# Reshaping a minibinder for a PIN-family protein

The binder covers a surface of helices, adjoining loops and a little strand on its target, a putative PIN-family toxin component of a toxin-antitoxin system from an Omnitrophica bacterium. Every structure and binding effect here is inferred by computation, not observed in an experiment.

Target sequence: MKILFDANVIISGFVSQGYSFDVIKDAASKHEVYCTEYLLKETQKSLSTKFPLSREAINSIINTVKKQFIEGKTANTVEKISRDPKDDQILADAVTNDIDIIITGDKDLLELKNYKGIKIIMPKDYWKL

Starting binder sequence: RKKFNQELFQEFAKIVSKYMRIIEYSEFDGHFLTEEELERLQKRFDKAVKEVEEALDKAEEEE

Predicted structure:
Amino acid sequence: MKILFDANVIISGFVSQGYSFDVIKDAASKHEVYCTEYLLKETQKSLSTKFPLSREAINSIINTVKKQFIEGKTANTVEKISRDPKDDQILADAVTNDIDIIITGDKDLLELKNYKGIKIIMPKDYWKL
Amino acid sequence: RKKFNQELFQEFAKIVSKYMRIIEYSEFDGHFLTEEELERLQKRFDKAVKEVEEALDKAEEEE
Repeated sequence: MKILFDANVIISGFVSQGYSFDVIKDAASKHEVYCTEYLLKETQKSLSTKFPLSREAINSIINTVKKQFIEGKTANTVEKISRDPKDDQILADAVTNDIDIIITGDKDLLELKNYKGIKIIMPKDYWKL
Repeated sequence: RKKFNQELFQEFAKIVSKYMRIIEYSEFDGHFLTEEELERLQKRFDKAVKEVEEALDKAEEEE
């Protein structure tokens, strides 16, 4: 399966007590975990906003994610679907890369449940796959 | 095609998590790090993260 995590789940995987990390690790080992330029930029932005990290440290974190995941294509056309433009870009990127599952904690994305055949689930529901 | 290196990814996550917990613990306990202490911690963190990045690069080259 092709899986896309949102930026907050990726960051939670590094900061949490291992729950989101265990999901990411298992998914990357058993499935195809994607990242896109937009996802990497959102991850960088959130890291710089939430933590006192140097620019160099943030770049190293982002580069490690790029090396460990499959880099997909960024969508050029984005439909307005949700209340948040960030969610619209994630959905467009997921369609462009033929993603099967989006894993997120975002309530607006989760309310969609399914978008163009793409399942949208919480990290805890990964284990039910 | 890139292969997921579970051991290096795990080590990377431990380094990041340890750094973040030191900062959170200091703020939670009301014991803030000095500018000098924070700078030293950031330098150690930057070095450790860079070393894992370089190890990943070397692992890819050997395949």

All replacements are in the binder. Each mutant is built from and compared with the parent, the best design so far.

## Mutant 1: Gln10Glu and Val49Leu

Gln10 lies in the first helix and Val49 in the second. The starting binder has no reliable placement, so their contacts are unknown. Do Gln10Glu and Val49Leu leave predicted binding intact?

Result: Yes, and they improve it, so this mutant becomes the parent. Glu10 rests on target Phe21 and forms a salt bridge with target Lys25, while Leu49 meets target Ala57. Charge pairing, added nonpolar surface or both may settle the binder.

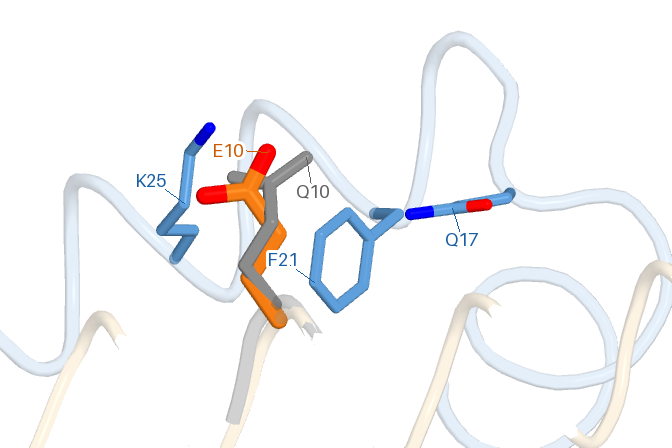
Gln10Glu near target Gln17, Phe21 and Lys25, with the old side chain gray, the new one orange and target residues blue. These views use one predicted model apiece and draw its polar contacts as dashes; the description keeps to bonds found in a majority of the models.

## Mutant 2: Glu10Lys

Glu10 contacts target Phe21 and pairs with target Lys25. Does Glu10Lys disrupt the modelled association?

Result: Yes, association is disrupted, and the parent stays. Lys10 still reaches target Phe21 but puts a positive charge beside target Lys25. Trading attraction for repulsion is the likely cost.

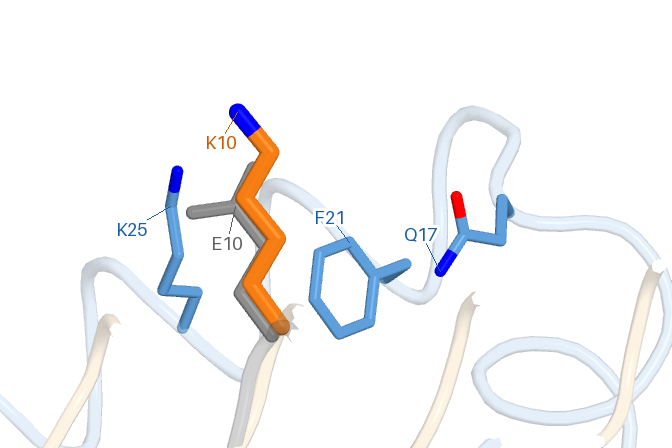
Glu10Lys with target Gln17, Phe21 and Lys25.

## Mutant 3: Lys14Ser

Lys14, in the first helix, leans on target Gln17. Which way does predicted affinity move with Lys14Ser?

Result: It stays about level, and the parent is kept. The short serine only grazes target Gln17, suggesting that the lysine's contact is worth little.

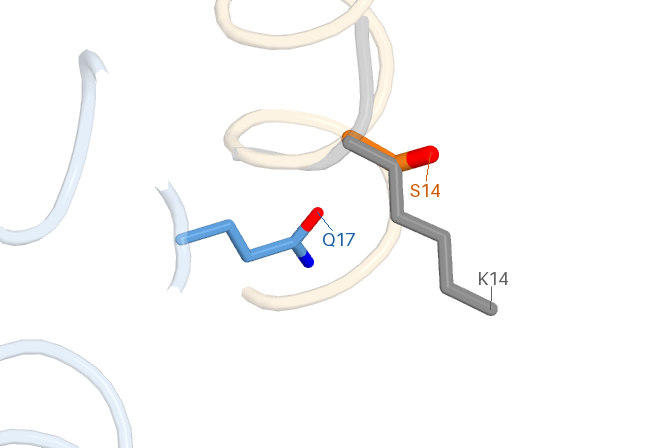
Lys14Ser beside target Gln17.

## Mutant 4: Phe4Arg and Lys50Tyr

Phe4, in the N-terminal loop, nestles against target Lys25, Ala28, Ser29 and Gln68. Lys50, in the second helix, has no lasting target contact. Is the mutant predicted to bind more or less avidly than the parent?

Result: Far less avidly, and it is dropped. The binder no longer has a dependable placement. Exchanging a well-packed ring for a positive charge near target Lys25 is a plausible cause, though Lys50Tyr may contribute.

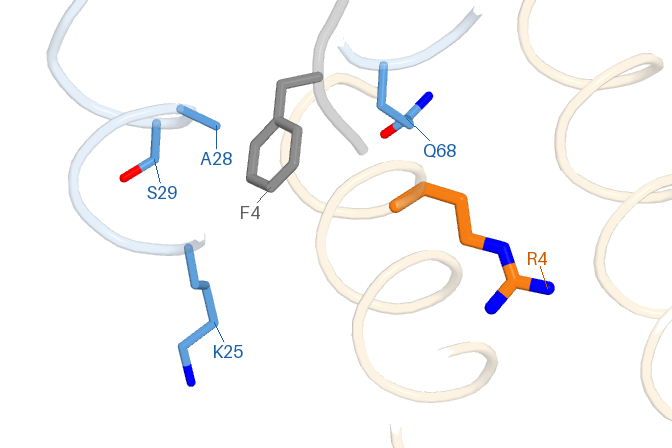
Phe4Arg laid onto the parent's pose, with target Lys25, Ala28, Ser29 and Gln68.

## Mutant 5: Arg1Asn

Arg1, at the tip of the N-terminal loop, holds no consistent contact with the target. Is Arg1Asn a predicted upgrade?

Result: Yes, an upgrade, and the new parent. Asn1 only brushes target Ala28, Ser29, His31 and Ile70, but binder Lys3 now lies against target Lys67 and hydrogen-bonds with target Gln68 and the backbone of Phe69. A smaller, neutral first residue may let the loop settle closer.

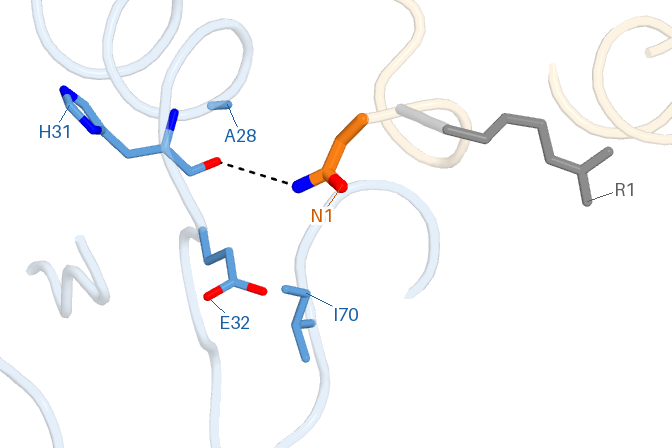
Arg1Asn, with the old binder laid onto the new pose, near target Ala28, His31, Glu32 and Ile70.

## Mutant 6: Ala13Leu

Ala13, in the first helix, fits against target Phe14, Gln17 and Phe21. Does Ala13Leu hurt predicted binding?

Result: Yes, it hurts, so alanine stays. Leu13 touches both target phenylalanines, but binder Phe9 loses them and binder Glu10 loses target Phe21. The larger side chain probably props the helix away from the surface.

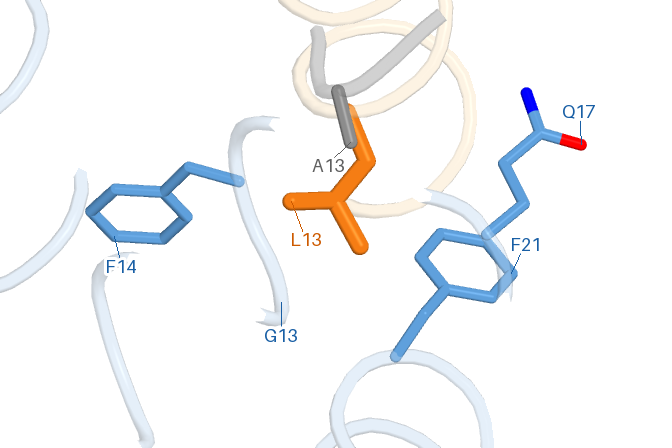
Ala13Leu among target Gly13, Phe14, Gln17 and Phe21.

## Mutant 7: Phe4Tyr and Leu56Phe

Phe4 contacts target Lys25, Ala28, Ser29 and Gln68, and Leu56, in the second helix, also touches that glutamine. Does predicted binding survive Phe4Tyr and Leu56Phe intact?

Result: No, it is severely impaired, and neither is kept. Tyr4 retains only target Ala28 and Ser29, while Phe56 meets target Thr64 and Gln68. The salt bridge from binder Glu53 to target Lys67 disappears. Either enlarged side chain could be crowding the area around target Gln68.

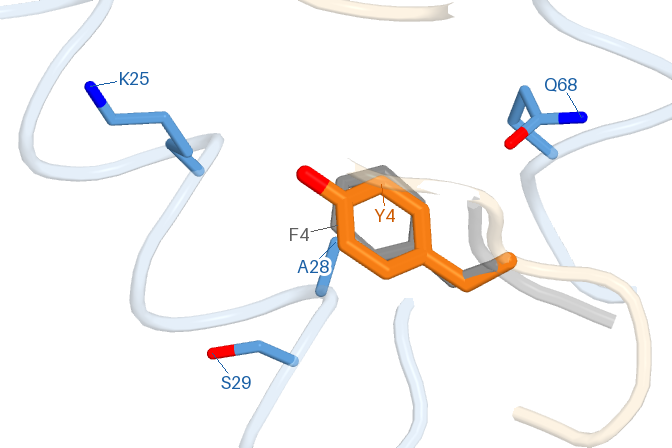
Phe4Tyr with target Lys25, Ala28, Ser29 and Gln68.

## Mutant 8: Asn5Glu and Glu60Arg

Loop residue Asn5 hydrogen-bonds through its backbone to target Gln68. Glu60, late in the second helix, skims target Lys67. Do Asn5Glu and Glu60Arg disturb the computed association?

Result: Yes, greatly, and the parent stays. Arg60 lies along target Lys67 and bonds to its backbone, but Glu5 lets go of the target and binder Lys3 loses its hold on target Lys67, Gln68 and Phe69. Either replacement may dislodge the loop, at a cost the new bond apparently cannot repay.

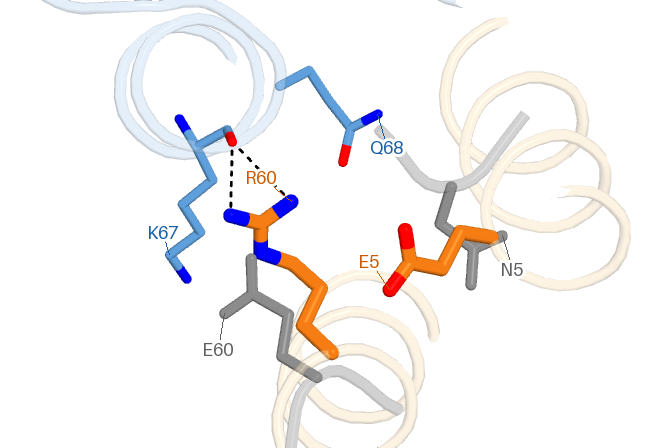
Glu60Arg and Asn5Glu near target Lys67 and Gln68.

## Mutant 9: Tyr19Phe

Tyr19, in the first helix, touches target Leu53 and hydrogen-bonds to the backbone of target Pro52. Where does Tyr19Phe take predicted affinity?

Result: Upward, making this the parent. Phe19 gives up the hydrogen bond and packs against both residues. A plain ring probably suits this nonpolar patch better, since a hydroxyl must shed water to enter it.

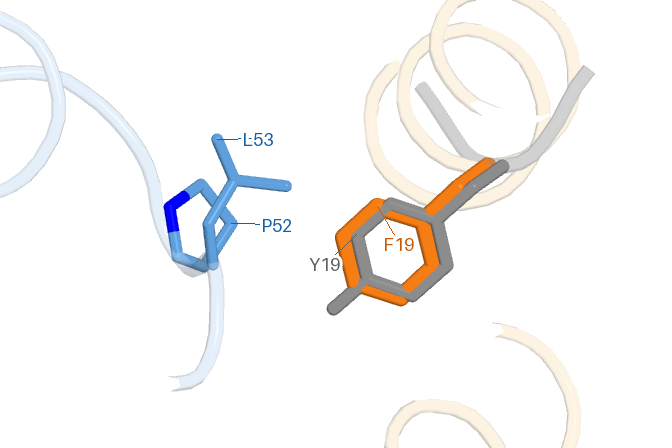
Tyr19Phe against target Pro52 and Leu53.

## Mutant 10: Leu56Met

In the current parent, Leu56 only just reaches target Thr64 and Gln68. Should we expect Leu56Met to bind more or less avidly?

Result: About equally avidly, so the parent is unchanged. The longer, flexible methionine makes fuller contact with both residues, but that contact seems to add little.

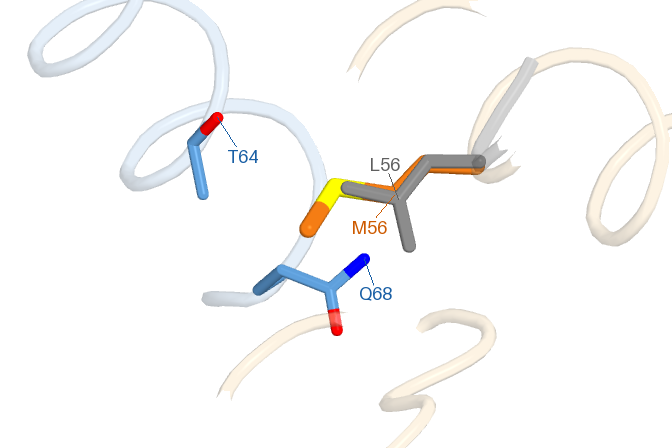
Leu56Met beside target Thr64 and Gln68.

## Mutant 11: Lys3Gln, Met20Trp and Glu53Asp

The backbone of Lys3 bonds to target Gln68. Met20, in the first helix, lies on target Val15, Phe51, Pro52 and Leu53. Glu53, in the second, hydrogen-bonds to target Ser60 and Asn63 and pairs with target Lys67. Are these replacements a predicted upgrade?

Result: No, a steep downgrade, and none is kept. Gln3 touches target Gln68 and bonds to the backbone of target Phe69. Trp20 loses target Leu53, and Asp53 keeps only the salt bridge. Tryptophan may be too bulky and aspartate too short, but their effects are not separated.

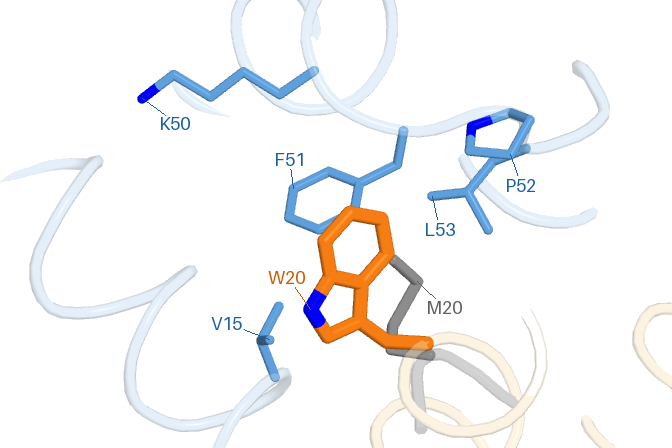
Met20Trp with target Val15, Lys50, Phe51, Pro52 and Leu53.

## Mutant 12: Phe9Tyr and Lys14Asn

Phe9, in the first helix, is surrounded by target Phe14, Phe21, Ile24, Thr64, Gln68 and Phe69. Lys14 touches target Gln17. Do Phe9Tyr and Lys14Asn harm modelled binding?

Result: Yes, they do, and the parent stays. Asn14 hydrogen-bonds to target Gln17. Tyr9 bonds to the backbone of target Gly13 and reaches target Lys25, but leaves target Thr64, Gln68 and Phe69. Since position 14 tolerates serine, the shifted ring is the likelier cause, though it is not tested alone.

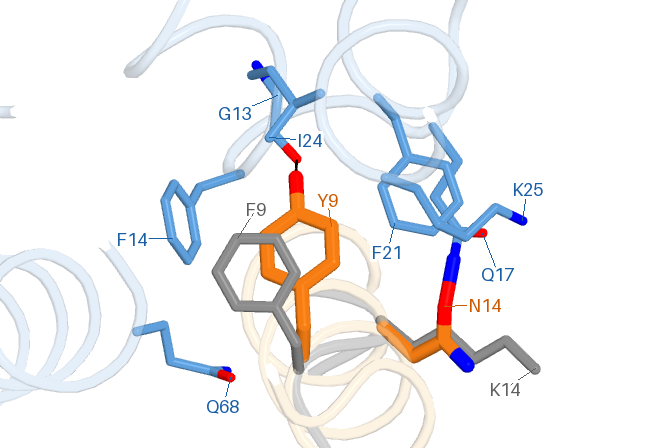
Phe9Tyr and Lys14Asn with target Gly13, Phe14, Gln17, Phe21, Ile24, Lys25 and Gln68.

## Mutant 13: Glu53Ser and Asp57Leu

Glu53 and Asp57, a helical turn apart, each form a salt bridge with target Lys67, and Glu53 also bonds to target Ser60 and Asn63. Do Glu53Ser and Asp57Leu leave predicted binding unharmed?

Result: No, they impair it and are discarded. Ser53 scarcely reaches target Ser60 and Thr64, while Leu57 rests on target Lys67. That lysine loses both acidic partners, which probably explains the decline.

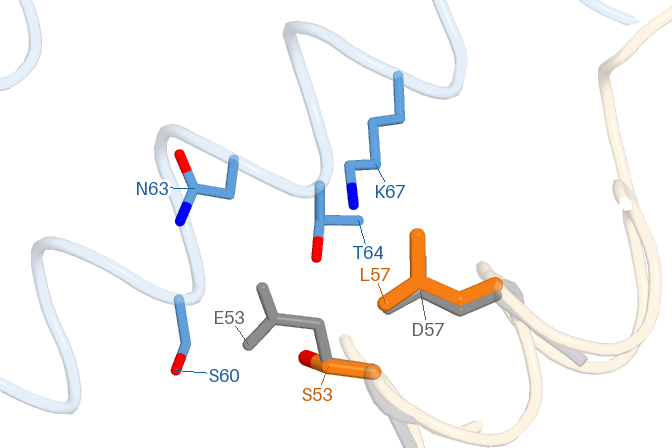
Glu53Ser and Asp57Leu near target Ser60, Asn63, Thr64 and Lys67.

## Mutant 14: Gln42Glu

Gln42, in the second helix, touches target Ser54 and hydrogen-bonds to the backbone of target Pro52. Does Gln42Glu disrupt the predicted association?

Result: Yes, association suffers, so glutamine stays. Glu42 keeps no stable contact, and binder Phe19 slips off target Pro52. The likely reason is that glutamine's amide can donate a hydrogen bond to a backbone carbonyl, whereas a carboxylate cannot.

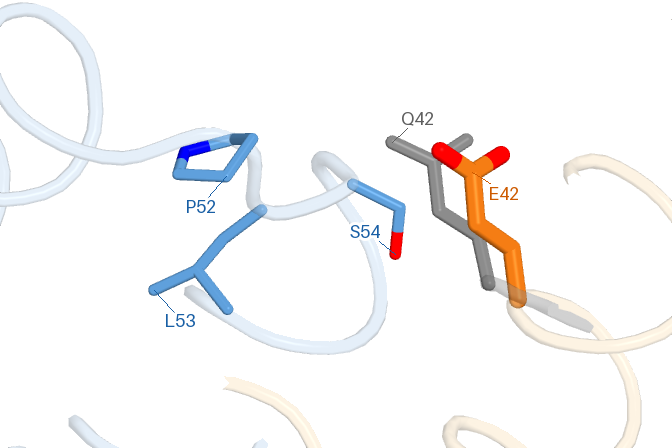
Gln42Glu beside target Pro52, Leu53 and Ser54.

## Mutant 15: Glu53Ile

Glu53 engages target Ser60, Asn63 and Lys67. In which direction does computed affinity move with Glu53Ile alone?

Result: Downward, and the parent stays. Ile53 still touches target Ser60 but offers neither hydrogen bonds nor charge. Consistent with the aspartate and serine mutants, this site appears to favor a long, acidic side chain.

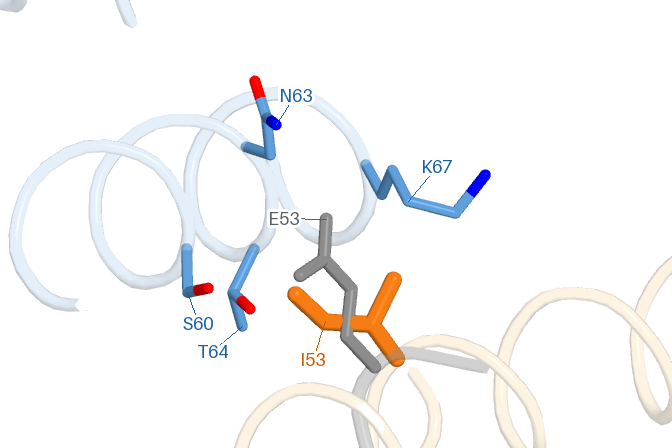
Glu53Ile with target Ser60, Asn63, Thr64 and Lys67.

## Mutant 16: Met20Val, Leu56Met and Glu61Ala

Met20 covers target Val15, Phe51, Pro52 and Leu53. Leu56 grazes target Thr64 and Gln68, and Glu61, near the C-terminus, has no regular target partner. Is the mutant predicted to bind more or less avidly than the parent?

Result: More avidly, and all three replacements carry forward. Val20 keeps target Val15 and Phe51, Met56 meets target Thr64 and Gln68, and Ala61 stays clear. Binder Ser17 gains contact with target Val15 and a backbone-to-backbone bond with target Phe14. Leu56Met alone changes little, so the compact valine may be letting the helix approach, though its role is not isolated.

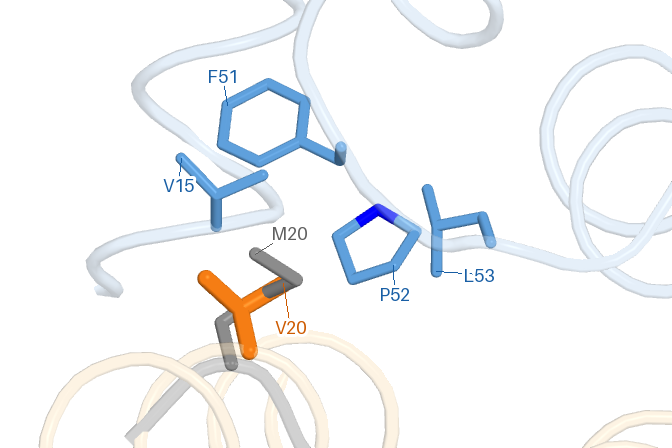
Met20Val with target Val15, Phe51, Pro52 and Leu53.

## Mutant 17: Phe4Arg, Gln6Phe and Phe12Val

Phe4 sits against target Lys25, Ala28, Ser29 and Gln68. In the first helix, Gln6 touches target Lys25 and bonds to target Ser29, while Phe12 covers target Phe14, Ser60, Ile61 and Thr64. Is this combination a predicted upgrade?

Result: No, a large downgrade, and it is set aside. Arg4 disengages, and Val12 keeps only target Phe14. Phe6 takes up target Ala28 and Gln68, former partners of Phe4, but one relocated ring apparently cannot make up for losing two.

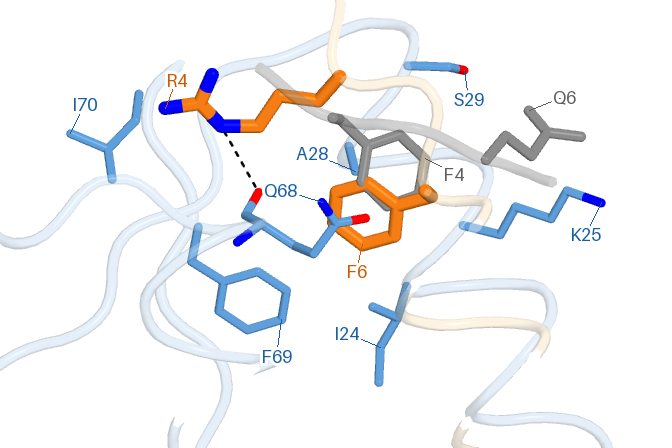
Gln6Phe and Phe4Arg near target Ile24, Lys25, Ala28, Ser29, Gln68, Phe69 and Ile70.

## Mutant 18: Lys3Arg, Gln6Pro and Gln42Glu

Lys3 now only brushes target Lys67 and Gln68. Gln6 contacts target Lys25 and Ser29, and Gln42 contacts target Pro52 and Ser54. Do these replacements hurt predicted binding?

Result: Yes, badly, and the parent stays. Arg3 remains marginal, Pro6 loses the hydrogen bond to target Ser29, and Glu42 loses the one to target Pro52. Binder Phe19 and Leu38 also leave that proline. Gln42Glu is unfavorable alone, and the rigid Pro6 may add to the damage.

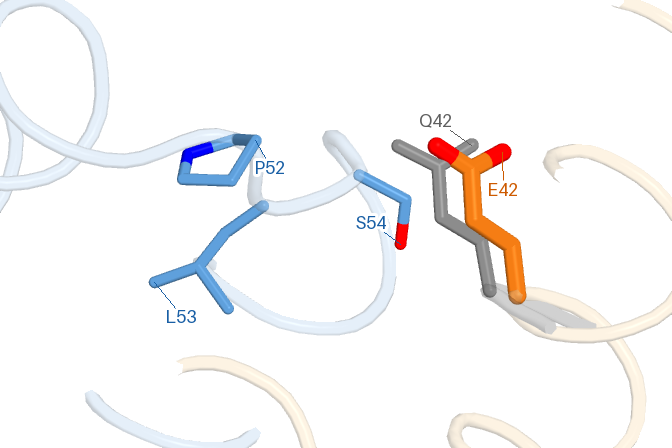
Gln42Glu near target Pro52, Leu53 and Ser54.

## Mutant 19: Glu24Phe and Glu53Ile

Glu24, in the first helix, makes no sustained target contact, while Glu53 bonds with target Ser60, Asn63 and Lys67. Do Glu24Phe and Glu53Ile leave modelled binding intact?

Result: No, they impair it greatly, and neither is kept. Phe24 reaches target Phe51, but binder Phe19 and Leu38 lose target Pro52, and Ile53 retains only its contact with target Ser60. Glu53Ile is costly on its own, and the new ring may also displace its neighbors.

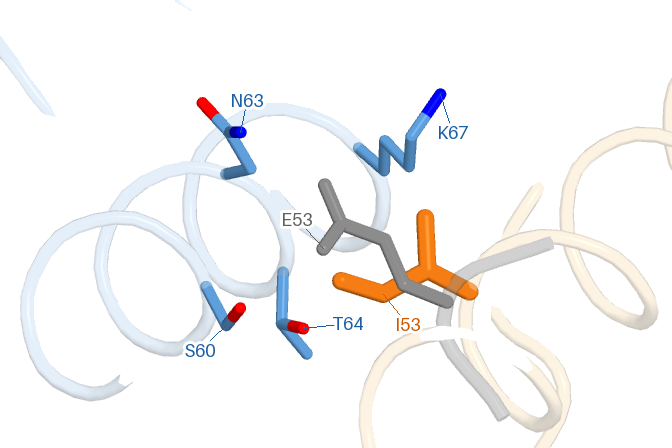
Glu53Ile near target Ser60, Asn63, Thr64 and Lys67.

## What this target wants from a binder

The best design is mutant 16, which carries Arg1Asn, Gln10Glu, Tyr19Phe, Met20Val, Val49Leu, Leu56Met and Glu61Ala. It is predicted to bind far better than the start, with a confidently modelled interface.

Final binder sequence: NKKFNQELFEEFAKIVSKFVRIIEYSEFDGHFLTEEELERLQKRFDKALKEVEEAMDKAEAEE

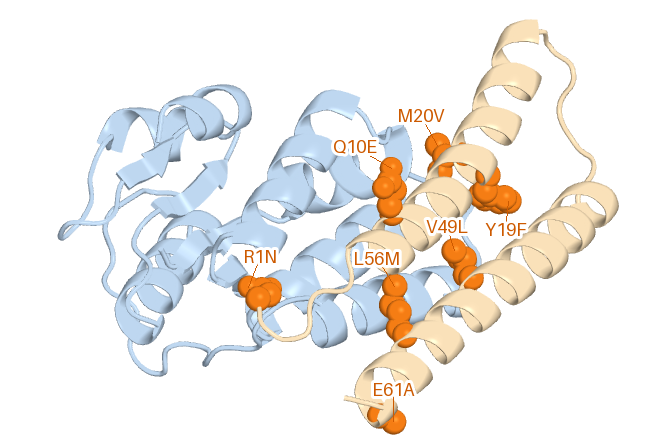
The final complex, with the target pale blue, the binder pale orange and side chains that differ from the start as orange spheres.

The predictions favor a nonpolar core. Binder Phe9 and Phe12 cover the area around target Phe14, Phe21 and Ile61, Phe4 sits by target Ala28, and Phe19 lies on target Pro52 and Leu53. Beside these rings, compact side chains fare well: alanine at binder position 13 and, less certainly, valine at 20.

Around that core, the predictions favor matched polar partners. Binder Glu10 pairs with target Lys25, Glu53 and Asp57 pair with target Lys67, and Glu53 also reaches target Ser60 and Asn63. Gln42 supplies a donor to the backbone of target Pro52, and a neutral Asn1 appears to help seat the N-terminal loop. Binder positions 14 and 56 allow some variation.

The clearest things to avoid in the binder, by these predictions, are positive charge at 10, extra bulk at 13, a hydroxyl on the ring at 19, an acid at 42 and a nonpolar residue at 53. Replacing Phe4, Phe9 or Phe12, or enlarging position 20, also looks unfavorable, although those changes are tested only in combination.